Antibody Fv against a Massilia DNA breaking-rejoining protein

The target was a DNA breaking-rejoining protein from Massilia, possibly a single domain of it.

Target sequence: MHATIMIGLAAVTAQAIAQPVAAQEQTKETAIALPGEGRSVSFEGAIRGYGAADYVFRAPAGRALRVELETASKSTYFNIIQDGKDEALFVGSLGGNLFDAALPEQGTYRVKVYQMRNAARKGATAHYELRVR

Starting Fv (H: heavy chain, L: light chain, each numbered sequentially; unprefixed residues are the target's): VH: EVQLQESGPSLVKPSQTLSLTCSVTGDSITNGKWSWIRKFPGNKLEYMGYIWGEGSAKYHPSLKSRISITRDTSKNQHYLQLSSVTTEDTATYYCANSKGAYWGEGTLVTVSA VL: DIVLTQSPATLSVTPGDSVSLSCRASQSITDYFHWYQQKSHESPRLLIKYADTLESGIPSRFSGSGSGTDFTLSINSVETEDFGMYFCQQSKDRLKTFGGGTKLEIK

Backbone model:
Amino acid sequence: MHATIMIGLAAVTAQAIAQPVAAQEQTKETAIALPGEGRSVSFEGAIRGYGAADYVFRAPAGRALRVELETASKSTYFNIIQDGKDEALFVGSLGGNLFDAALPEQGTYRVKVYQMRNAARKGATAHYELRVR
Amino acid sequence: EVQLQESGPSLVKPSQTLSLTCSVTGDSITNGKWSWIRKFPGNKLEYMGYIWGEGSAKYHPSLKSRISITRDTSKNQHYLQLSSVTTEDTATYYCANSKGAYWGEGTLVTVSA
Amino acid sequence: DIVLTQSPATLSVTPGDSVSLSCRASQSITDYFHWYQQKSHESPRLLIKYADTLESGIPSRFSGSGSGTDFTLSINSVETEDFGMYFCQQSKDRLKTFGGGTKLEIK
């Protein structure tokens, strides 16, 4: 059967609409479209252990982006990663749970919600709300 | 479909603790945030606080010394306790998901000697 | 604390009229702003989220506008089922606050 598929890859179109919301131990990838200028959208979810939630979108250079994470977990953060780059644009464990800046290049970006290693190793579950503007 | 239902006593004496239960069907209370709101006579709404599915709660500062919101994930319920009540706590009490898309029917609690 | 001030307190109209309800925030809340309707003997019902986005199932005669501190709910051609209380709510502070309400009543 397709156990490998279930371990490594979240379906781009699969999201909470048809699925019970549960903490995941795998990285789940969700393709999103950024909201129009000045508008907000939010996403709720849960991650468990070394699992992560990736929100993937395309954006032009200079797009103002605000990303804010609310969570009860003190060990949960997000990074912003541009596909094709070696370094993250934003590292939440260093910068906190708010990013508010213009994007430097046109490209594909991902907001990765994850837990720090100690919490991840213990199999902790973190629920969060991610606001994107 | 997500449904919420409040239950508990409709009459509470001053100085006692008001205790209400919110029963949730159609979703797990471990998902997201869940809220308590009350409506006073005269149509004034007050957001009392919320609880995350893992049990962390936040409370309106005016109620902080008297309020407790807890949950039991095995029963899919969350609870409101408000201590040292007075007649000014007479209100209709609602539970809701924190996005505000789903509300219980509300329960009137009267605080009277 | 973020205070929301709604006006008018009461709005008396005839079915078919178009109306606007106002809500002002004491500080900027960007678009973290929502409108609720509450009819007699019913629970609050979310109408508009994030200032201008209709909740699923809400009739298109309802619309919202505004950003920052000034927000408006518009009802195009009021129907008899629309009479009741309307509340604004901010969620910039996650310990949210509501406005004092506007009563929409039949003239």
């Amino acid at each position: 059967m397709h156990a490998t598929i279930m371990i490594g890859l979240a379906a781009v179109t699969a999201q909470a609409i048809a699925q019970p919301v549960a903490a995941q131990e795998q990285t789940k990838e969700t393709a999103i479209a950024l909201p129009g200028e000045g508008r907000s959208v939010s996403f709720e979810g849960a991650i468990r252990g070394y699992g992560a939630a990736d929100y993937v979108f395309r954006a032009p250079a200079g797009r103002a982006l605000r990303v804010e994470l609310e969570t009860a977990s003190k060990s949960t953060y997000f990074n912003i990663i541009q596909d094709g780059k070696d370094e993250a644009l934003f590292v939440g464990s260093l910068g906190g749970n708010l990013f508010d800046a213009a994007l430097p290049e046109q490209g594909t970006y991902r907001v990765k919600v994850y837990q720090m290693r100690n919490a991840a190793r213990k199999g902790a579950t973190a629920h969060y709300e991610l606001r994107v503007r | 479909e997500v449904q919420l239902q409040e239950s508990g006593p409709s009459l509470v004496k001053p100085s006692q603790t008001l205790s209400l239960t919110c029963s949730v069907t159609g979703d797990s209370i471990t998902n997201g945030k869940w809220s308590w709101i009350r409506k006073f006579p005269g149509n004034k709404l007050e957001y009392m606080g919320y609880i995350w599915g893992e049990g962390s709660a936040k409370y309106h500062p005016s109620l902080k010394s008297r309020i407790s919101i807890t949950r039991d994930t095995s029963k899919n319920q969350h609870y409101l306790q408000l201590s040292s009540v007075t007649t000014e706590d007479t209100a209709t009490y609602y539970c809701a998901n924190s996005k505000g898309a789903y509300w219980g029917e509300g329960t009137l609690v009267t605080v009277s000697a | 604390d973020i205070v929301l001030t709604q006006s008018p307190a009461t709005l008396s109209v005839t079915p078919g009229d178009s109306v606007s309800l106002s809500c002002r925030a004491s500080q900027s809340i960007t678009d973290y702003f929502h409108w609720y309707q509450q009819k007699s003997h019913e629970s609050p019902r979310l109408l508009i989220k994030y200032a201008d986005t209709l909740e699923s199932g809400i009739p298109s005669r309802f619309s919202g506008s505004g950003s920052g501190t000034d927000f408006t709910l518009s009802i195009n051609s009021v129907e008899t089922e629309d009479f009741g209380m309307y509340f604004c709510q901010q969620s910039k502070d996650r310990l949210k606050t509501f406005g004092g309400g506007t009563k929409l009543e039949i003239k």

All structures and binding changes here were predicted by computer, and none was measured in the lab.

The first mutant carried H:G32N in CDR-H1, where the glycine had only grazed Glu44 and His127. It was predicted to bind less tightly than the baseline, the starting design. No reliable pose emerged, so new contacts could not be read. The spot may have had little room for a side chain.

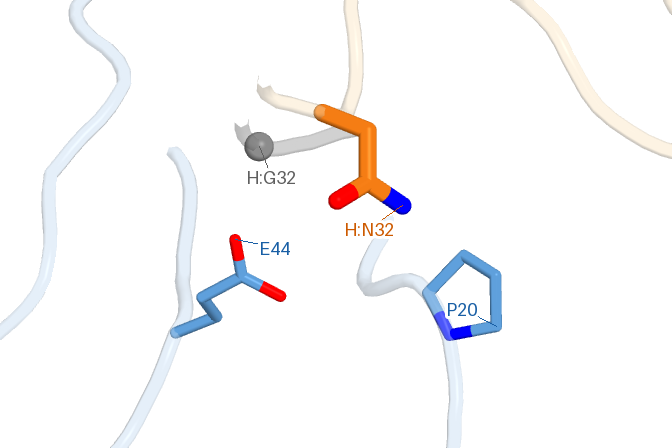
H:G32N near target Pro20 and Glu44, with the old side chain gray, the new one orange and target residues blue. Here and below, any dashes link polar atoms that lie close in one sampled model; the text goes by what most predictions agree on, which may be fewer bonds.

The next mutant combined H:W52F with L:D31N. H:Trp52 in CDR-H2 had lain against Glu70, Thr71, Ala72, His127 and Tyr128, while L:Asp31 in CDR-L1 had hydrogen-bonded to Ser40 and formed a salt bridge with Arg133. With both introduced, the modelled complex was weaker, and its geometry uncertain. A smaller ring or the missing charge could each have been responsible.

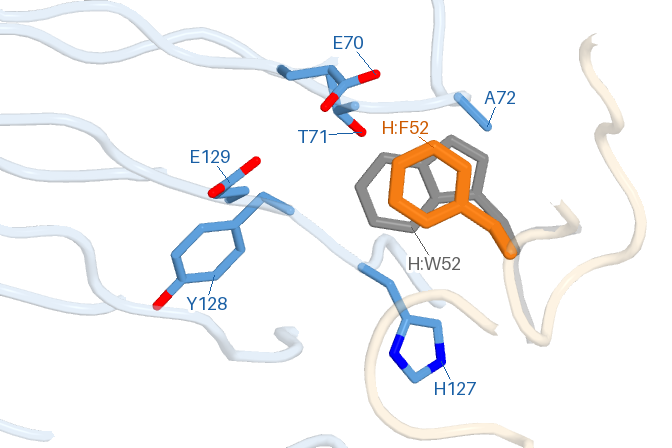
H:W52F laid onto the baseline pose, beside target Glu70, Thr71, Ala72, His127, Tyr128 and Glu129.

H:T30H, H:Y50K and L:D31L were tried together. The backbone of H:Thr30 had hydrogen-bonded to His127, H:Tyr50 in CDR-H2 to Glu70, and L:Asp31 had engaged Ser40 and Arg133. This mutant was expected to bind more weakly than the baseline, and it could not be placed with confidence. Leucine cannot replace aspartate's polar bonds, though the three effects could not be separated.

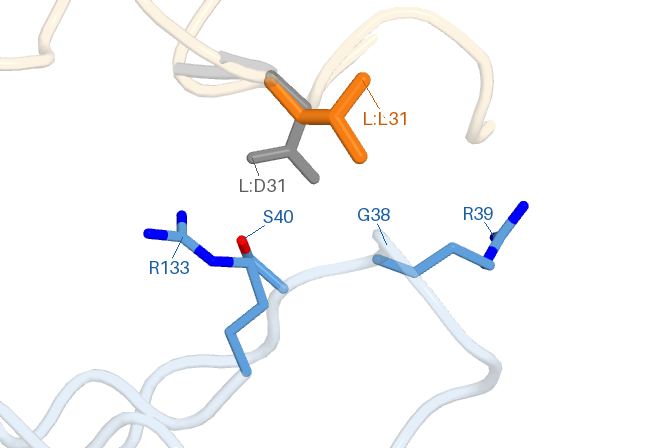
L:D31L laid onto the baseline pose, beside target Gly38, Arg39, Ser40 and Arg133.

Another mutant paired H:Y50S with L:S91G. H:Tyr50 had bonded to Glu70, and the backbone of L:Ser91 in CDR-L3 to Arg131. The predicted consequence for complex formation was a loss, with no dependable pose. Serine's hydroxyl probably could not reach as far as tyrosine's, and glycine may have loosened the light-chain loop.

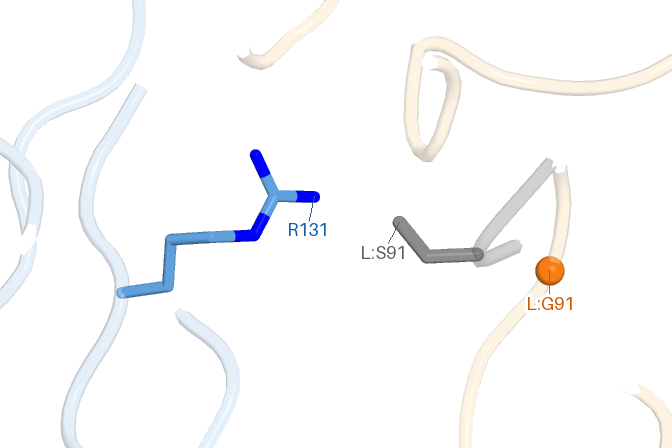
L:S91G beside target Arg131.

H:S56K was then combined with L:K96Y. H:Ser56 in CDR-H2 had just brushed Ala72, and L:Lys96 in CDR-L3 had made no lasting target contact. The mutant was computed to bind less tightly than the baseline. Its pose was unresolved, and such sparse original contacts did not explain the result.

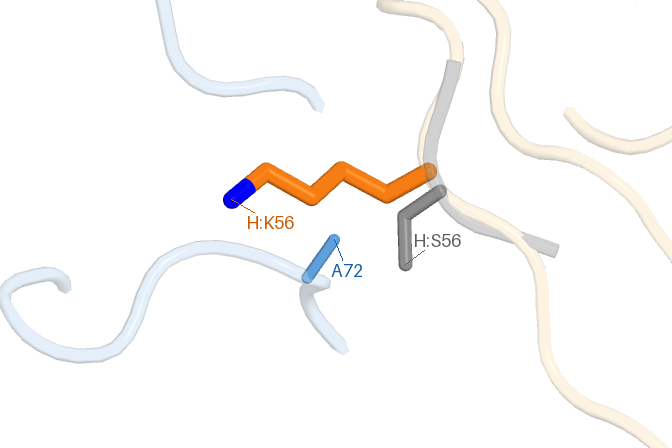
H:S56K beside target Ala72.

L:D52T replaced a CDR-L2 aspartate that had formed a salt bridge with Arg39. Once it was introduced, the predicted complex was weaker and lacked a trustworthy pose. As the only change, it suggested that a neutral side chain was a poor substitute for the acid facing this arginine.

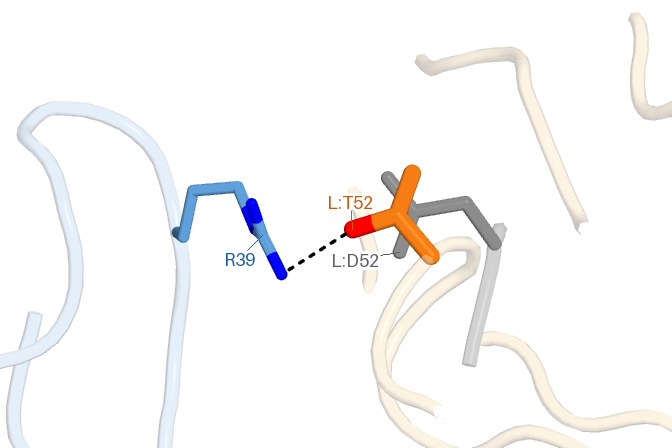
L:D52T beside target Arg39.

The next mutant carried L:Y50D and L:R94I. L:Tyr50 in CDR-L2 had rested on Ser40 and bonded to Ser42. L:Arg94 in CDR-L3 had formed salt bridges with Glu68, Glu70 and Glu129, while lying against the like-charged Arg131. Weaker binding than the baseline was expected, and no clear arrangement emerged. Leaving three glutamates without their arginine was a plausible cause, although L:Y50D may have contributed.

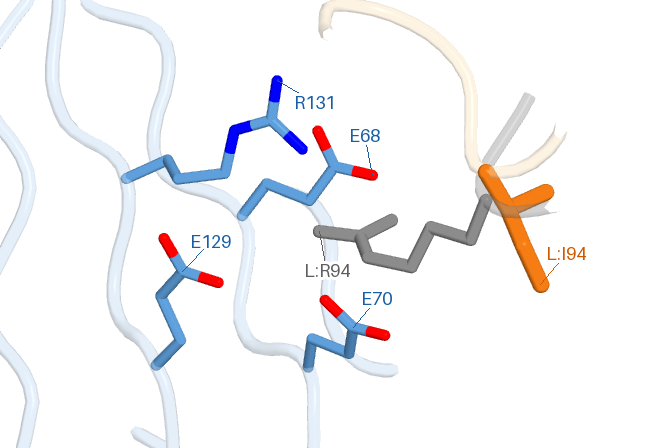
L:R94I beside target Glu68, Glu70, Glu129 and Arg131.

H:K33Y, H:W52R and L:Y32Q came as a set. H:Lys33 in CDR-H1 had paired with Glu70 and Glu129, H:Trp52 had covered the patch around Ala72 and His127, and L:Tyr32 in CDR-L1 had leaned on Arg131 and bonded to Arg133. The computed effect on complex formation was a loss, without a credible pose. Removing a salt-bridging lysine and two aromatic contacts offered several possible causes.

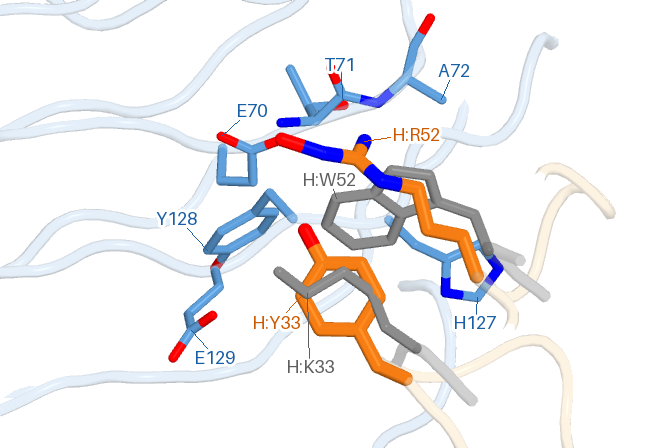
H:W52R and H:K33Y beside target Glu70, Thr71, Ala72, His127, Tyr128 and Glu129.

Another set comprised H:A101E, L:T30I and L:K92E. H:Ala101 in CDR-H3 had no persistent target contact, L:Thr30 in CDR-L1 had hydrogen-bonded to Arg133, and L:Lys92 in CDR-L3 had skimmed Arg131. This mutant was predicted to bind far more tightly, and it became the baseline with all three changes.

L:Ile30 packed against Gly38, Arg39 and Arg133. L:Glu92 formed a salt bridge with Arg133 and a backbone hydrogen bond to Arg131, while H:Glu101 made no steady contact. Elsewhere, H:Lys99 traded packing on Glu44 for a salt bridge, H:Ser56 settled on Ala72, L:Tyr32 replaced L:Tyr50 against Ser40, and H:Thr30 lost its bond to His127. An acid likely suited this arginine-rich patch better than lysine, and isoleucine could cover the arginines' aliphatic stems, but no change was isolated.

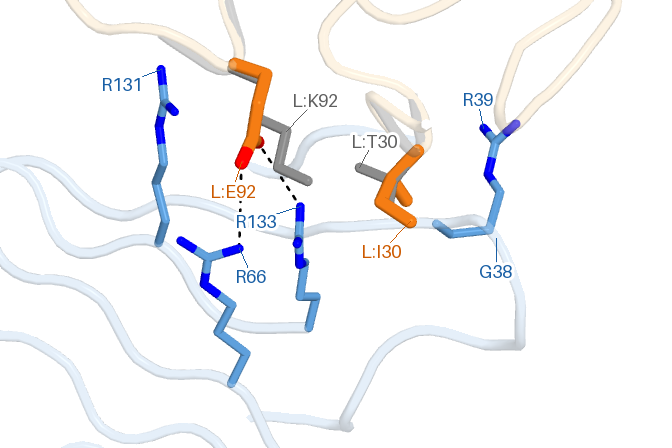
L:T30I and L:K92E, with the old binder laid onto the new pose, near target Gly38, Arg39, Arg66, Arg131 and Arg133.

H:Y50M replaced the tyrosine that both bonded to and pressed against Glu70 in this baseline. With it introduced, the modelled complex was much weaker and had no well-defined pose. Methionine lacks both ring and hydroxyl, so the position probably needed a hydrogen-bond donor held rigidly at tyrosine's reach.

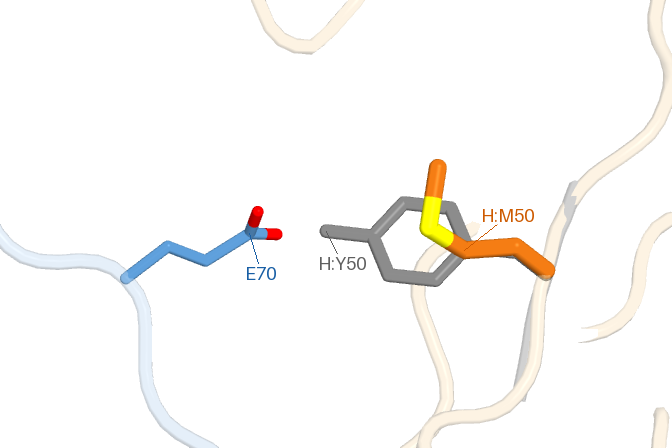
H:Y50M laid onto the baseline pose, beside target Glu70.

L:Y50H was next paired with L:K96Y. L:Tyr50 by now only grazed Arg39 and Ser42, and L:Lys96 had no stable target contact. The mutant was expected to bind more tightly, and both changes passed into the baseline. L:His50 lightly touched Arg39 and Ser40, L:Tyr96 made no steady contact, and L:Glu92 lost its salt bridge to Arg133. These contacts did not account for the gain.

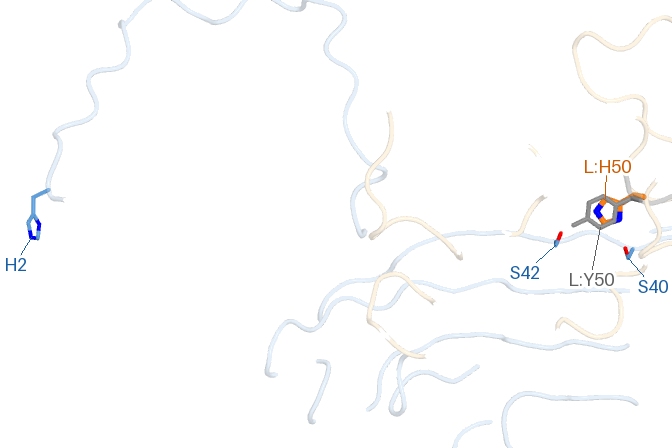
L:Y50H near target His2, Ser40 and Ser42.

A further mutant joined H:Y50W with L:D31M. H:Tyr50 had bonded to Glu70, while L:Asp31 now lay against Arg39 and Ser40, salt-bridging the former and hydrogen-bonding to the latter's side chain and backbone. The predicted result for complex formation was a large loss, with the pose left uncertain. Tryptophan places its donor differently from tyrosine, and methionine lacks aspartate's charge, so either could have mattered.

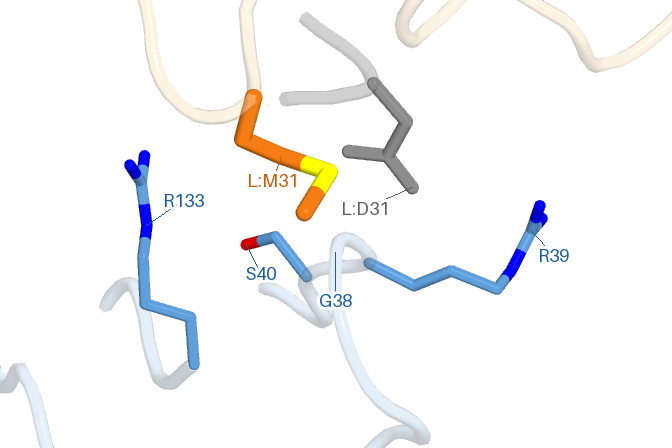
L:D31M beside target Gly38, Arg39, Ser40 and Arg133.

H:E54Y and L:D52E were made together. H:Glu54 in CDR-H2 had touched and hydrogen-bonded to His127, and L:Asp52 had paired with Arg39. The mutant was computed to bind far less tightly than the baseline.

H:Tyr54 still touched His127 but lost the hydrogen bond, while L:Glu52 kept the salt bridge and added packing on Arg39. The pose shifted: L:Glu92 regained Arg133, but H:Trp52 left Thr71 and the framework residue L:Ser67 lost its bond to the Gly38 backbone. The missing His127 bond may have been costly, or the longer acid may have displaced the Fv.

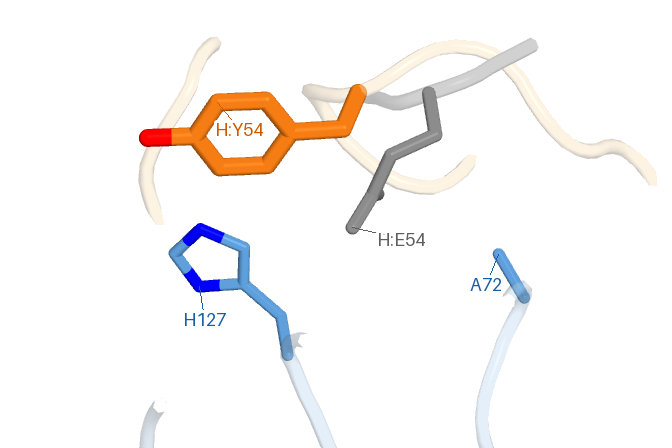
H:E54Y beside target Ala72 and His127.

H:S56K was tried alone, replacing a serine that rested on Ala72. With it introduced, the predicted complex was tighter, and the mutant became the baseline. H:Lys56 also packed on Ala72, and the pose shifted. Its longer stem may have fitted better, but no new partner explained the gain. H:S56K and L:K96Y, unfavorable together in the starting design, were now both retained, suggesting that their effects depended on the other changes.

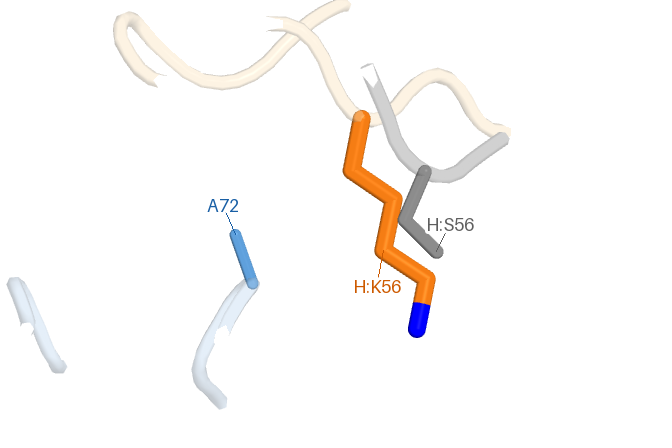
H:S56K beside target Ala72.

That mutant was the best design overall, with a confidently modelled interface and far tighter predicted binding than the start. It carried H:S56K, H:A101E, L:T30I, L:Y50H, L:K92E and L:K96Y.

Final sequence: VH: EVQLQESGPSLVKPSQTLSLTCSVTGDSITNGKWSWIRKFPGNKLEYMGYIWGEGKAKYHPSLKSRISITRDTSKNQHYLQLSSVTTEDTATYYCANSKGEYWGEGTLVTVSA VL: DIVLTQSPATLSVTPGDSVSLSCRASQSIIDYFHWYQQKSHESPRLLIKHADTLESGIPSRFSGSGSGTDFTLSINSVETEDFGMYFCQQSEDRLYTFGGGTKLEIK

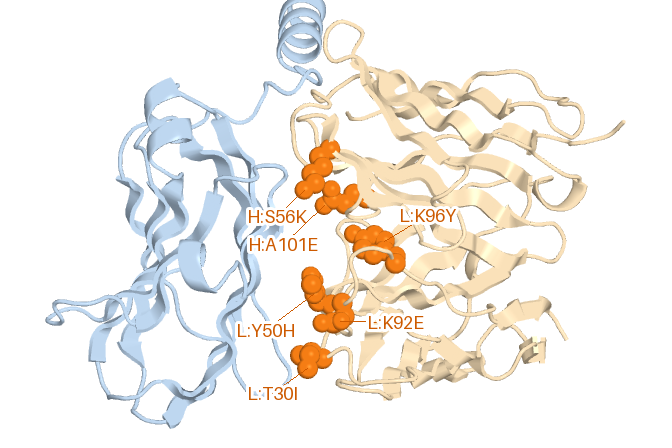
The whole final complex, with the target pale blue, the binder pale orange and side chains that differ from the start as orange spheres.

Overall, the predictions favored a binder that matched the target's charged patches. The acidic strand surface of Glu68, Glu70 and Glu129 took the bases H:Lys33 and L:Arg94, plus the hydroxyl of H:Tyr50, while Glu44 took H:Lys99. Beside these, the patch around Ala72 and His127 suited a broad ring at H:Trp52, a hydrogen-bond partner at H:Glu54 and a long stem at H:Lys56. H:Asn31 bonded to the backbone of Gln19 and Val21. The basic side, formed by Arg39, Arg131 and Arg133, suited short acids at L:Asp31 and L:Asp52, nonpolar cover from L:Ile30 and L:Tyr32, and glutamate rather than lysine at L:92.

The clearest things to avoid, each tested alone, were asparagine at H:Gly32, methionine at H:Tyr50 and threonine at L:Asp52. The predictions also disfavored every mutant that replaced H:Lys33, H:Trp52, H:Glu54, L:Asp31 or L:Arg94, although those changes always came with others. They favored keeping that core and varying the positions around its edge.